# Tuning a nanobody against an Emiliania huxleyi U-box protein

The target was a U-box domain-containing protein from the alga Emiliania huxleyi. The site was mostly loops, flanked by helical residues, with exposed hydrophobic side chains among charged ones.

Target sequence: MAVQAEERRAAEAQGPSAAAEAPAAREEEPPADFICPITTELMIDPVMAADGHAYERTAMERWLATKSTSPMTGEALEHTFLSTIHVLRRQIREWQQARA

Starting nanobody: QVQLVESGGGLVQPGGSLRLSCAASGFDPRTYRIISMGWFRQAPGQGLEAVAAILVGDGFTYYADSVKGRFTISRDNSKNTLYLQMNSLRAEDTAVYYCAALFVPRSDPSKRSLYWGQGTLVTVSS

Backbone model:
Amino acid sequence: MAVQAEERRAAEAQGPSAAAEAPAAREEEPPADFICPITTELMIDPVMAADGHAYERTAMERWLATKSTSPMTGEALEHTFLSTIHVLRRQIREWQQARA
Amino acid sequence: QVQLVESGGGLVQPGGSLRLSCAASGFDPRTYRIISMGWFRQAPGQGLEAVAAILVGDGFTYYADSVKGRFTISRDNSKNTLYLQMNSLRAEDTAVYYCAALFVPRSDPSKRSLYWGQGTLVTVSS
């Protein structure tokens, strides 16, 4: 309504700016090493691909359904098998639980 | 210094549309690569939610289930600009939207860095 629109426009005009909405206003950022390069999200089931990089399993499976290249480098993969990275999966869970 | 600058937020009625932009600058492409870019959002009192992502080289896209079919992520390679077309907007889409980019140095692609913009507010209200 007009009052809500005016209040929201005023907040927008004065609200998020480079200084006011700096990354520190967000909740704790996940370490970049825990982030899937495909989804930009925290991995739940991190897997190692033939390129030596970690990805979210479901995202990498979707990628491999139509491609045989590395998402990181664009170069051909020697194989398409994916292996669970058990240490990384535990580290990510522990990071999440410490925040919960 | 790497800068990500969002724009295009605003007030819109339910069912409406907005297009967000994110311009990336301040890095030497001979030294660093952007692997992927994405949009995140944070509603008041909520955690950060991933919305959509795109692989820079291939253009492969990924969407959160809550926005599939309504939002479209894209990138203009010539302007180094990321876009988010938001259609059929709902009240629950109200949030500050942040652009993020995953960088790697060409010398050591295992050293990832995630950079964030300052955010742009989207309000969906009648």
């Amino acid at each position: 309504m007009a009052v809500q629109a005016e209040e929201r426009r005023a907040a927008e005009a004065q609200g998020p700016s480079a200084a006011a909405e700096a990354p520190a206003a967000r909740e704790e950022e996940p370490p970049a090493d825990f982030i899937c390069p495909i989804t930009t999200e925290l991995m739940i089931d991190p897997v190692m691909a033939a390129d030596g990089h970690a990805y979210e399993r479901t995202a990498m499976e979707r990628w491999l359904a139509t491609k045989s290249t590395s998402p990181m480098t664009g170069e051909a993969l020697e194989h398409t098998f994916l292996s669970t990275i058990h240490v990384l999966r535990r580290q990510i869970r522990e990071w999440q639980q410490a925040r919960a | 210094q790497v800068q990500l600058v969002e724009s295009g937020g605003g007030l819109v009625q339910p069912g409406g549309s907005l297009r967000l932009s994110c311009a990336a600058s301040g890095f030497d492409p001979r030294t660093y690569r952007i692997i992927s870019m994405g949009w995140f959002r944070q509603a008041p009192g909520q955690g950060l939610e991933a919305v959509a992502a795109i692989l820079v080289g291939d253009g492969f896209t990924y969407y959160a289930d809550s926005v599939k079919g309504r939002f479209t992520i894209s990138r203009d390679n010539s302007k180094n600009t990321l876009y988010l077309q938001m259609n059929s907007l709902r009240a629950e889409d109200t949030a500050v939207y942040y652009c993020a980019a995953l960088f790697v140095p060409r010398s050591d692609p295992s050293k990832r860095s995630l950079y964030w913009g300052q955010g742009t507010l989207v309000t969906v209200s009648s």

The binder's CDR1 and CDR3 met the target around P37, while CDR2 covered target I38, T39, R62 and W63. Numbering is sequential along each chain. All structures and binding effects here came from computation, not experiment.

## 1. A53Q

Binder A53, in CDR2, sat against target T39 and T40. Following A53Q, predicted binding was greatly reduced. No reliable pose emerged, probably because glutamine could not fit so close to the target loop.

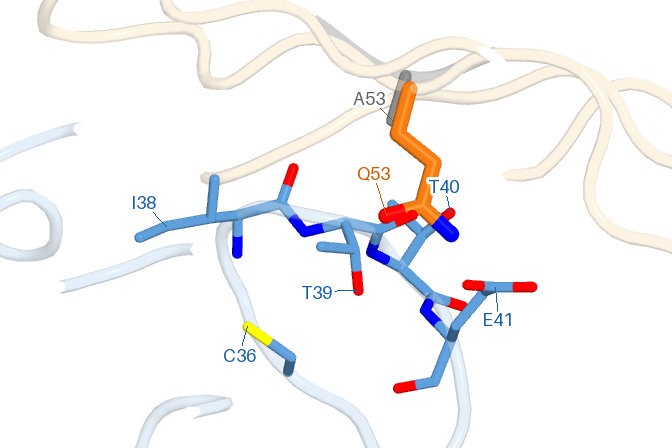
A53Q overlaid on the earlier pose near target T39 and T40, with the old side chain gray, the new one orange and target residues blue. These views use one predicted model apiece and draw its polar contacts as dashes; the description keeps to bonds found in a majority of the models.

## 2. R33I

R33I replaced a CDR1 arginine that hydrogen-bonded to the backbone of target M72. This design matched the starting one in predicted binding. The pose shifted and isoleucine found no lasting contact, suggesting that the bond was dispensable.

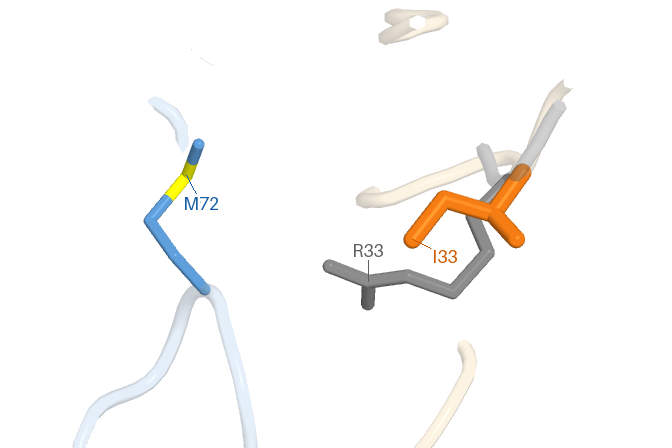
R33I beside target M72.

## 3. D58G

In CDR2, D58 lay against target W63 and K67, forming a salt bridge with the lysine. The D58G variant was modelled as a much weaker binder. It could not be placed with confidence; losing the charge pair and loosening the loop may both have contributed.

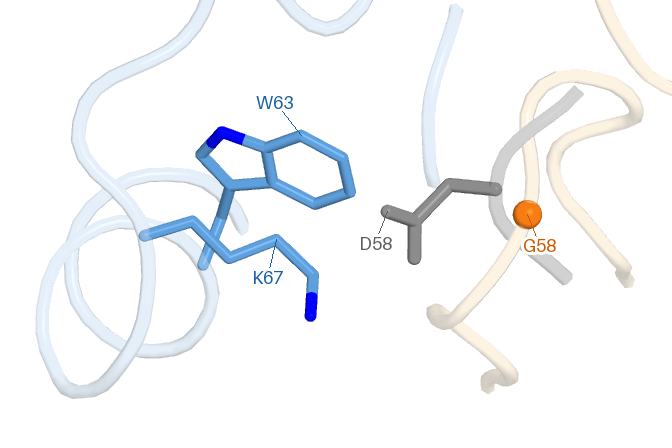
D58G overlaid on the earlier pose, with target W63 and K67.

## 4. S110G

S110G removed a CDR3 side chain that grazed target D33 and H53. In the model, it appeared to leave binding unaffected. Glycine grazed the same pair in a shifted pose, so the hydroxyl probably contributed little.

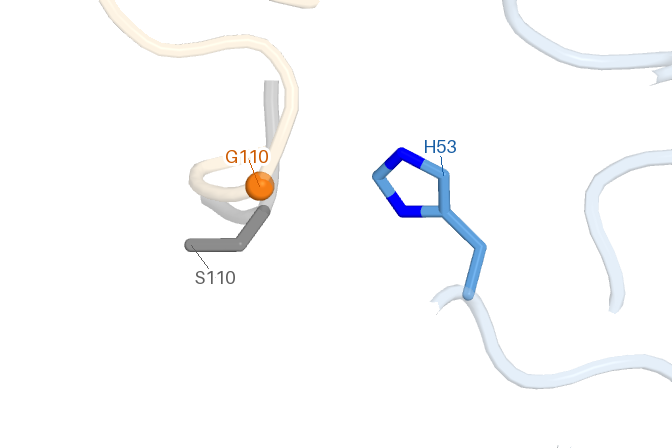
S110G near target H53, with the old binder overlaid on the new pose.

## 5. S110R

S110R made that same serine, beside target D33 and H53, long and positively charged. The prediction was unchanged binding. Arginine only brushed H53, and a new hydrogen bond from binder R112 to the D33 backbone brought no evident benefit.

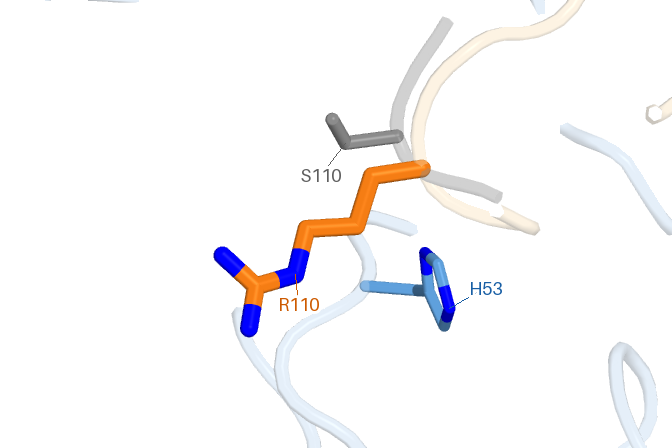
S110R beside target H53.

## 6. R112N

Consider R112N, at a CDR3 arginine that rested on target A32 and P37 and hydrogen-bonded to the backbone of target I35. Relative to the start, predicted affinity was lowered. The pose moved and asparagine only skimmed A32, probably being too short to reach further.

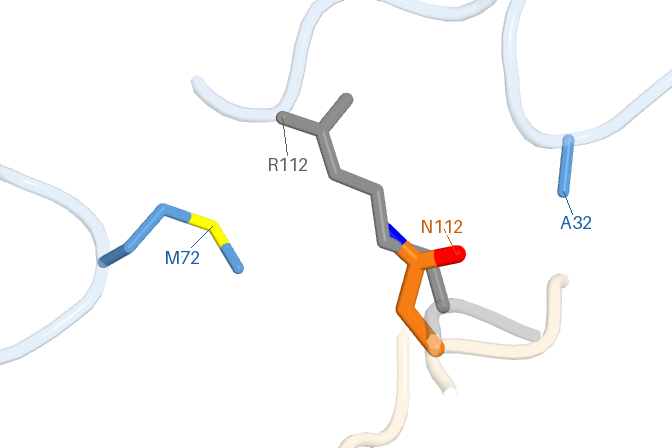
R112N near target A32 and M72, with the old binder overlaid on the new pose.

## 7. S36K

Binder S36, in CDR1, hydrogen-bonded to the backbone of target P37. After S36K, computed binding fell sharply. There was no dependable pose, and I suspect lysine was too large for a spot so near the target backbone.

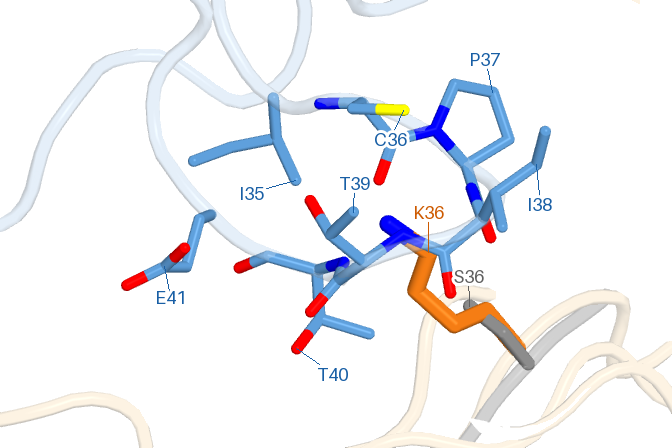
S36K overlaid on the earlier pose, against target I35 through E41.

## 8. P109L

P109L replaced a CDR3 proline that lightly touched target H53 and M72. This design outperformed the start in predicted binding and became the best design so far. Leucine brushed those residues plus target T73. As the pose shifted, binder L55 gained target P71, while binder W116 lost target E29. With leucine's own contacts so light, the benefit may have come from releasing proline's backbone constraint.

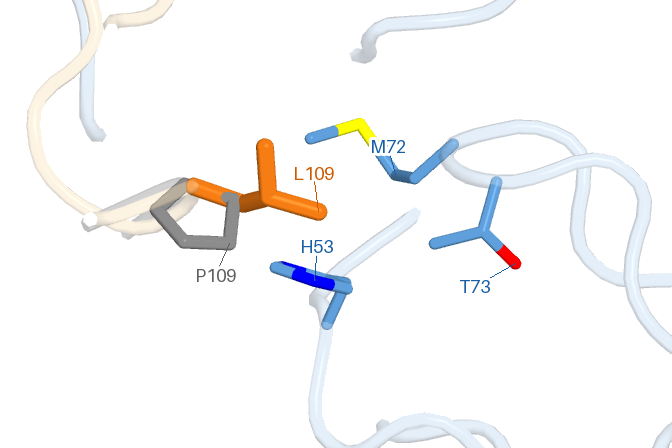
P109L near target H53, M72 and T73, with the old binder overlaid on the new pose.

## 9. F60Y

In CDR2, F60 nestled among target I38, R62, W63 and K67. The modelled F60Y variant seemed no different as a binder. Tyrosine kept all but R62, which also lost its hydrogen bond to the binder's T61 backbone. The shifted pose added contacts with target A25, E29 and I35, perhaps compensating.

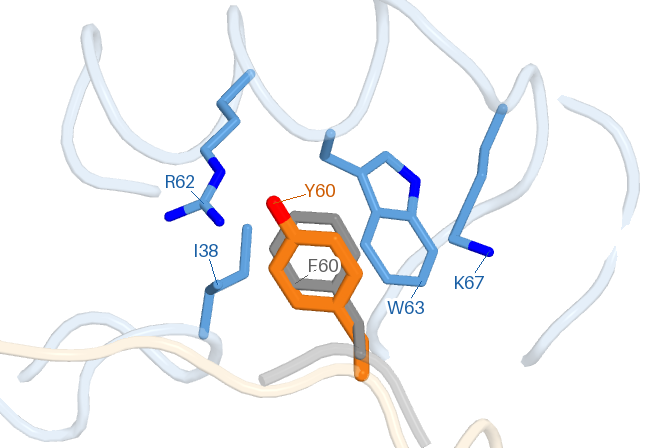
F60Y among target I38, R62, W63 and K67.

## 10. R33I+L114Y

Binder R33 bonded to the target's M72 backbone, while L114, in CDR3, grazed target E29, A32 and I35. Modelled together, R33I+L114Y appeared to enhance binding, and both changes were carried forward.

I33 had no stable contact, but Y114 packed against target P30, A32, I35 and T40 and hydrogen-bonded to the T40 backbone. In the shifted pose, binder W116 gained target E28 and E29, including a backbone hydrogen bond, though binder F40 left T40. Tyrosine plausibly suited this patch by pairing a broad ring with a hydroxyl. R33I alone had been neutral earlier, but L114Y was never tested alone, so the gain belonged to the pair.

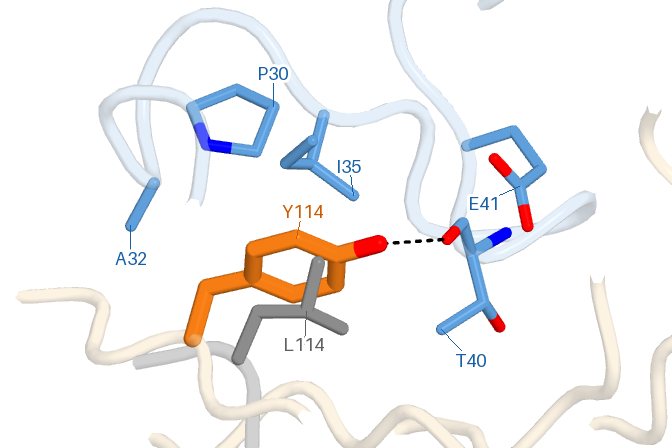
L114Y with target P30, A32, I35 and T40.

## 11. S110N

S110N changed the CDR3 serine, which now skimmed only target D33. Binding was predicted to stay the same. Asparagine lightly touched target D33 and H53; as with glycine and arginine, the position seemed too peripheral to matter.

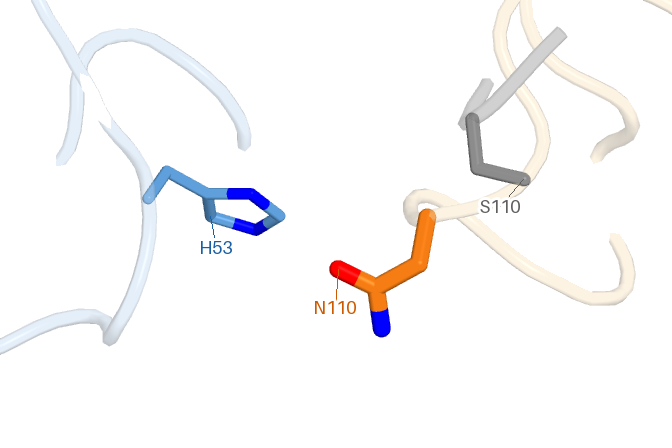
S110N beside target H53.

## 12. L102F+Y114L

Take L102F+Y114L, both in CDR3, where L102 lay on target I35 and P37 and Y114 spanned target P30, A32, I35 and T40. Against the best design so far, computed affinity was much lower.

F102 kept both partners, but L114 held only I35. The pose moved, and binder W116 lost target E28, P30 and its hydrogen bond to E29. That fitted an anchoring role for tyrosine, although crowding by phenylalanine could not be excluded.

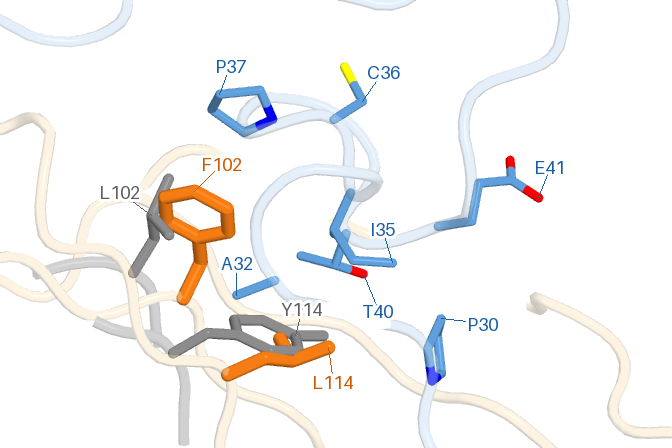
L102F+Y114L with target P30, A32, I35, P37 and T40.

## 13. I35Y+Y62N

The binder's own I35, in CDR1, touched target M72, while Y62, in CDR2, covered target T39 and A59. Following I35Y+Y62N, predicted binding was reduced.

In a shifted pose, Y35 contacted target P37, P71 and M72, hydrogen-bonding to the backbones of the last two. N62 bonded to target R62 and the I38 backbone. Hydrogen bonds must repay the cost of displacing water, so these may not have offset the lost aromatic packing, but neither change was isolated.

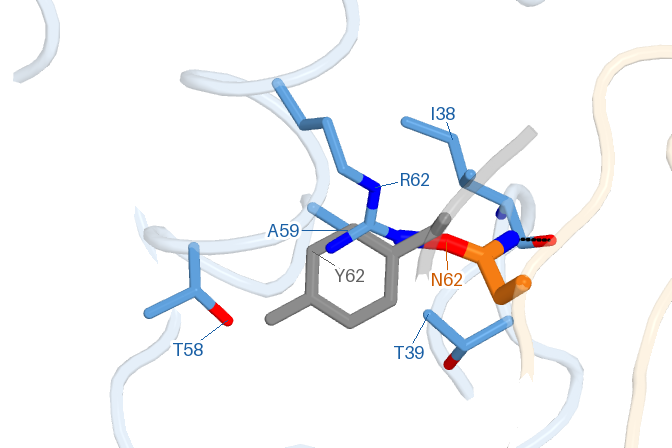
Y62N with target I38, T39, A59 and R62.

## 14. P105D

P105D replaced a CDR3 proline with no persistent target contact. This design was predicted to outperform the best design so far, and it was kept. Aspartate made no lasting contact either. Binder I35 gained target P37, while binder R112 traded target A32 and I35 for a hydrogen bond to H53. An indirect effect on loop shape seemed plausible, but the contacts did not settle it.

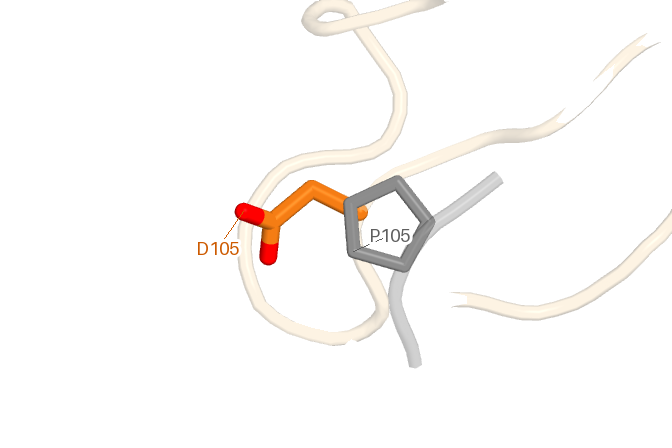
P105D, with no target residue close enough to draw.

## 15. S36N

Binder S36 now hydrogen-bonded to target T40 as well as the P37 backbone. The S36N variant was modelled as a far weaker binder. Asparagine pressed against P37 and T40 and bonded to the backbones of target C36 and P37, but lost the T40 bond. Together with S36K, this suggested room for only a small side chain.

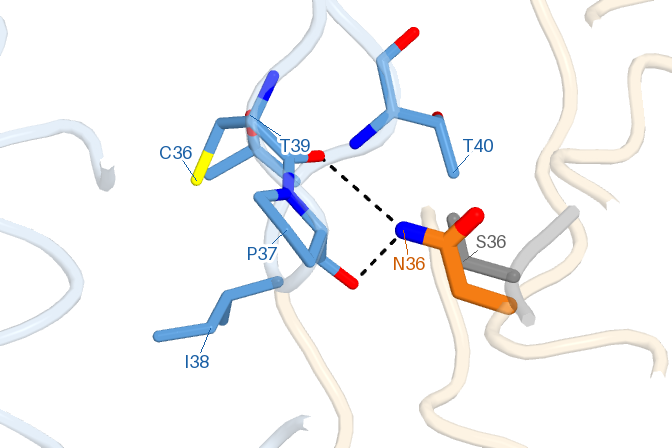
S36N against target C36, P37 and T40.

## 16. I35P

I35P changed the CDR1 isoleucine resting on target P37 and M72. In the model, it severely impaired binding. Proline kept both partners, but target T40 lost its hydrogen bond with binder S36 and its packing with binder Y114. Proline may have distorted the backbone that positioned the neighbouring serine.

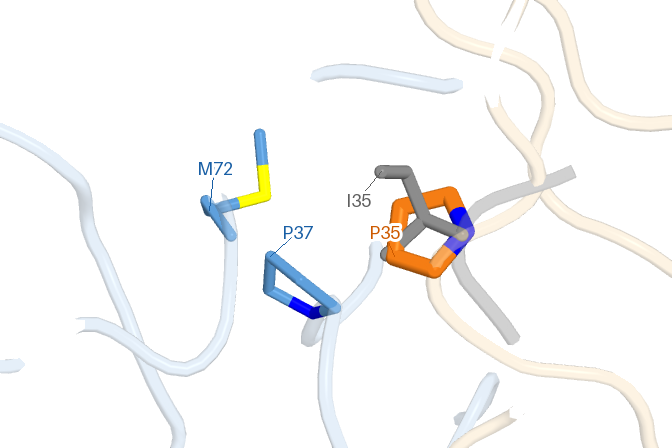
I35P with target P37 and M72.

## 17. R112M

R112M replaced the CDR3 arginine now hydrogen-bonded to target H53. The computed result was unchanged binding, so arginine stayed. Methionine lay on target A32 in a shifted pose; binder V104 gained target M72, and binder S36 lost its T40 bond. Compared with R112N, this hinted that length mattered more than charge, although the parent designs differed.

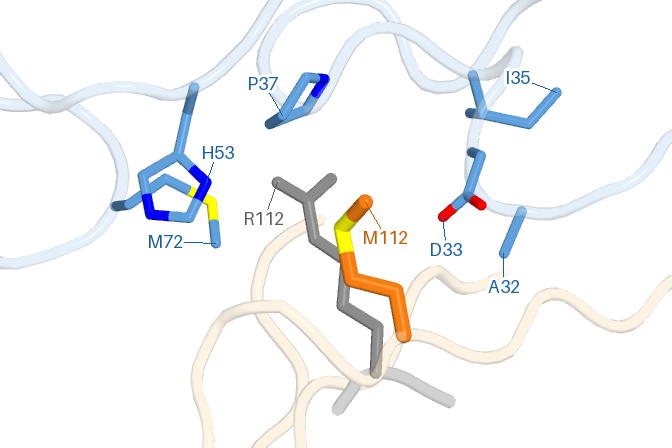
R112M near target A32, H53 and M72.

## 18. V104Y

Consider V104Y, at a CDR3 valine that just reached target M72. Relative to the best design so far, predicted affinity was lowered. Tyrosine packed against M72 and the binder's M37 backbone bonded to target T40, but the pose shifted and binder I35 lost target P37. The larger ring may have nudged the binder into a poorer fit.

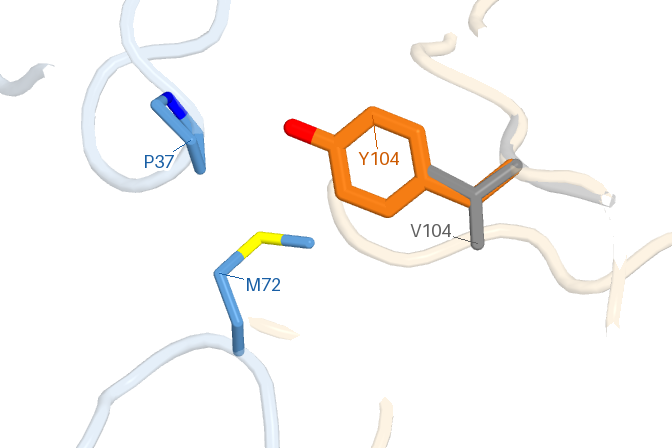
V104Y near target P37 and M72, with the old binder overlaid on the new pose.

## The best design and what this target wants

Design 14 was the best overall, carrying R33I+P105D+P109L+L114Y. It was predicted to bind far better than the start, with a confidently modelled interface.

Final sequence: QVQLVESGGGLVQPGGSLRLSCAASGFDPRTYIIISMGWFRQAPGQGLEAVAAILVGDGFTYYADSVKGRFTISRDNSKNTLYLQMNSLRAEDTAVYYCAALFVDRSDLSKRSYYWGQGTLVTVSS

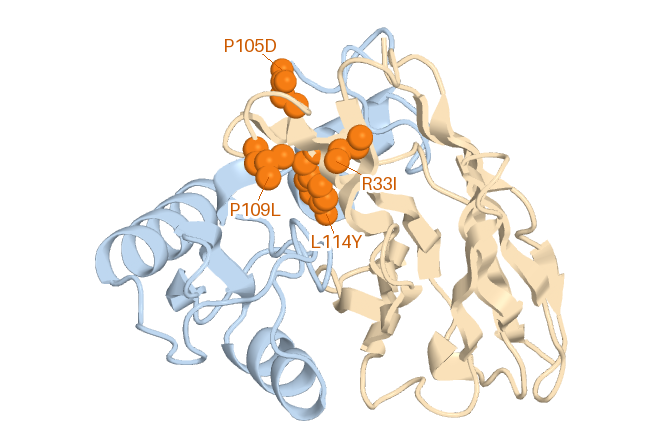
The final complex, with the target pale blue, the binder pale orange and side chains differing from the start as orange spheres.

The predictions favored small binder residues against the target's P37 to T40 loop: alanine at 53 and a hydrogen-bonding serine at 36. Around them, binder I35, L55, F60, Y62 and L102 supplied hydrophobic packing, and D58 paired with target K67. The leading designs also had tyrosine at 114, reaching the target's T40 backbone, with framework W116 along target E27 to P30.

In CDR3, the models preferred aspartate at 105 and leucine at 109 over proline, and apparently a long side chain at 112. Binder positions 33 and 110 tolerated the changes tried, and 60 accepted either aromatic ring. The predictions argued against enlarging 36, 53 or 104, putting glycine at 58 or proline at 35, and assuming that extra contacts meant a better fit.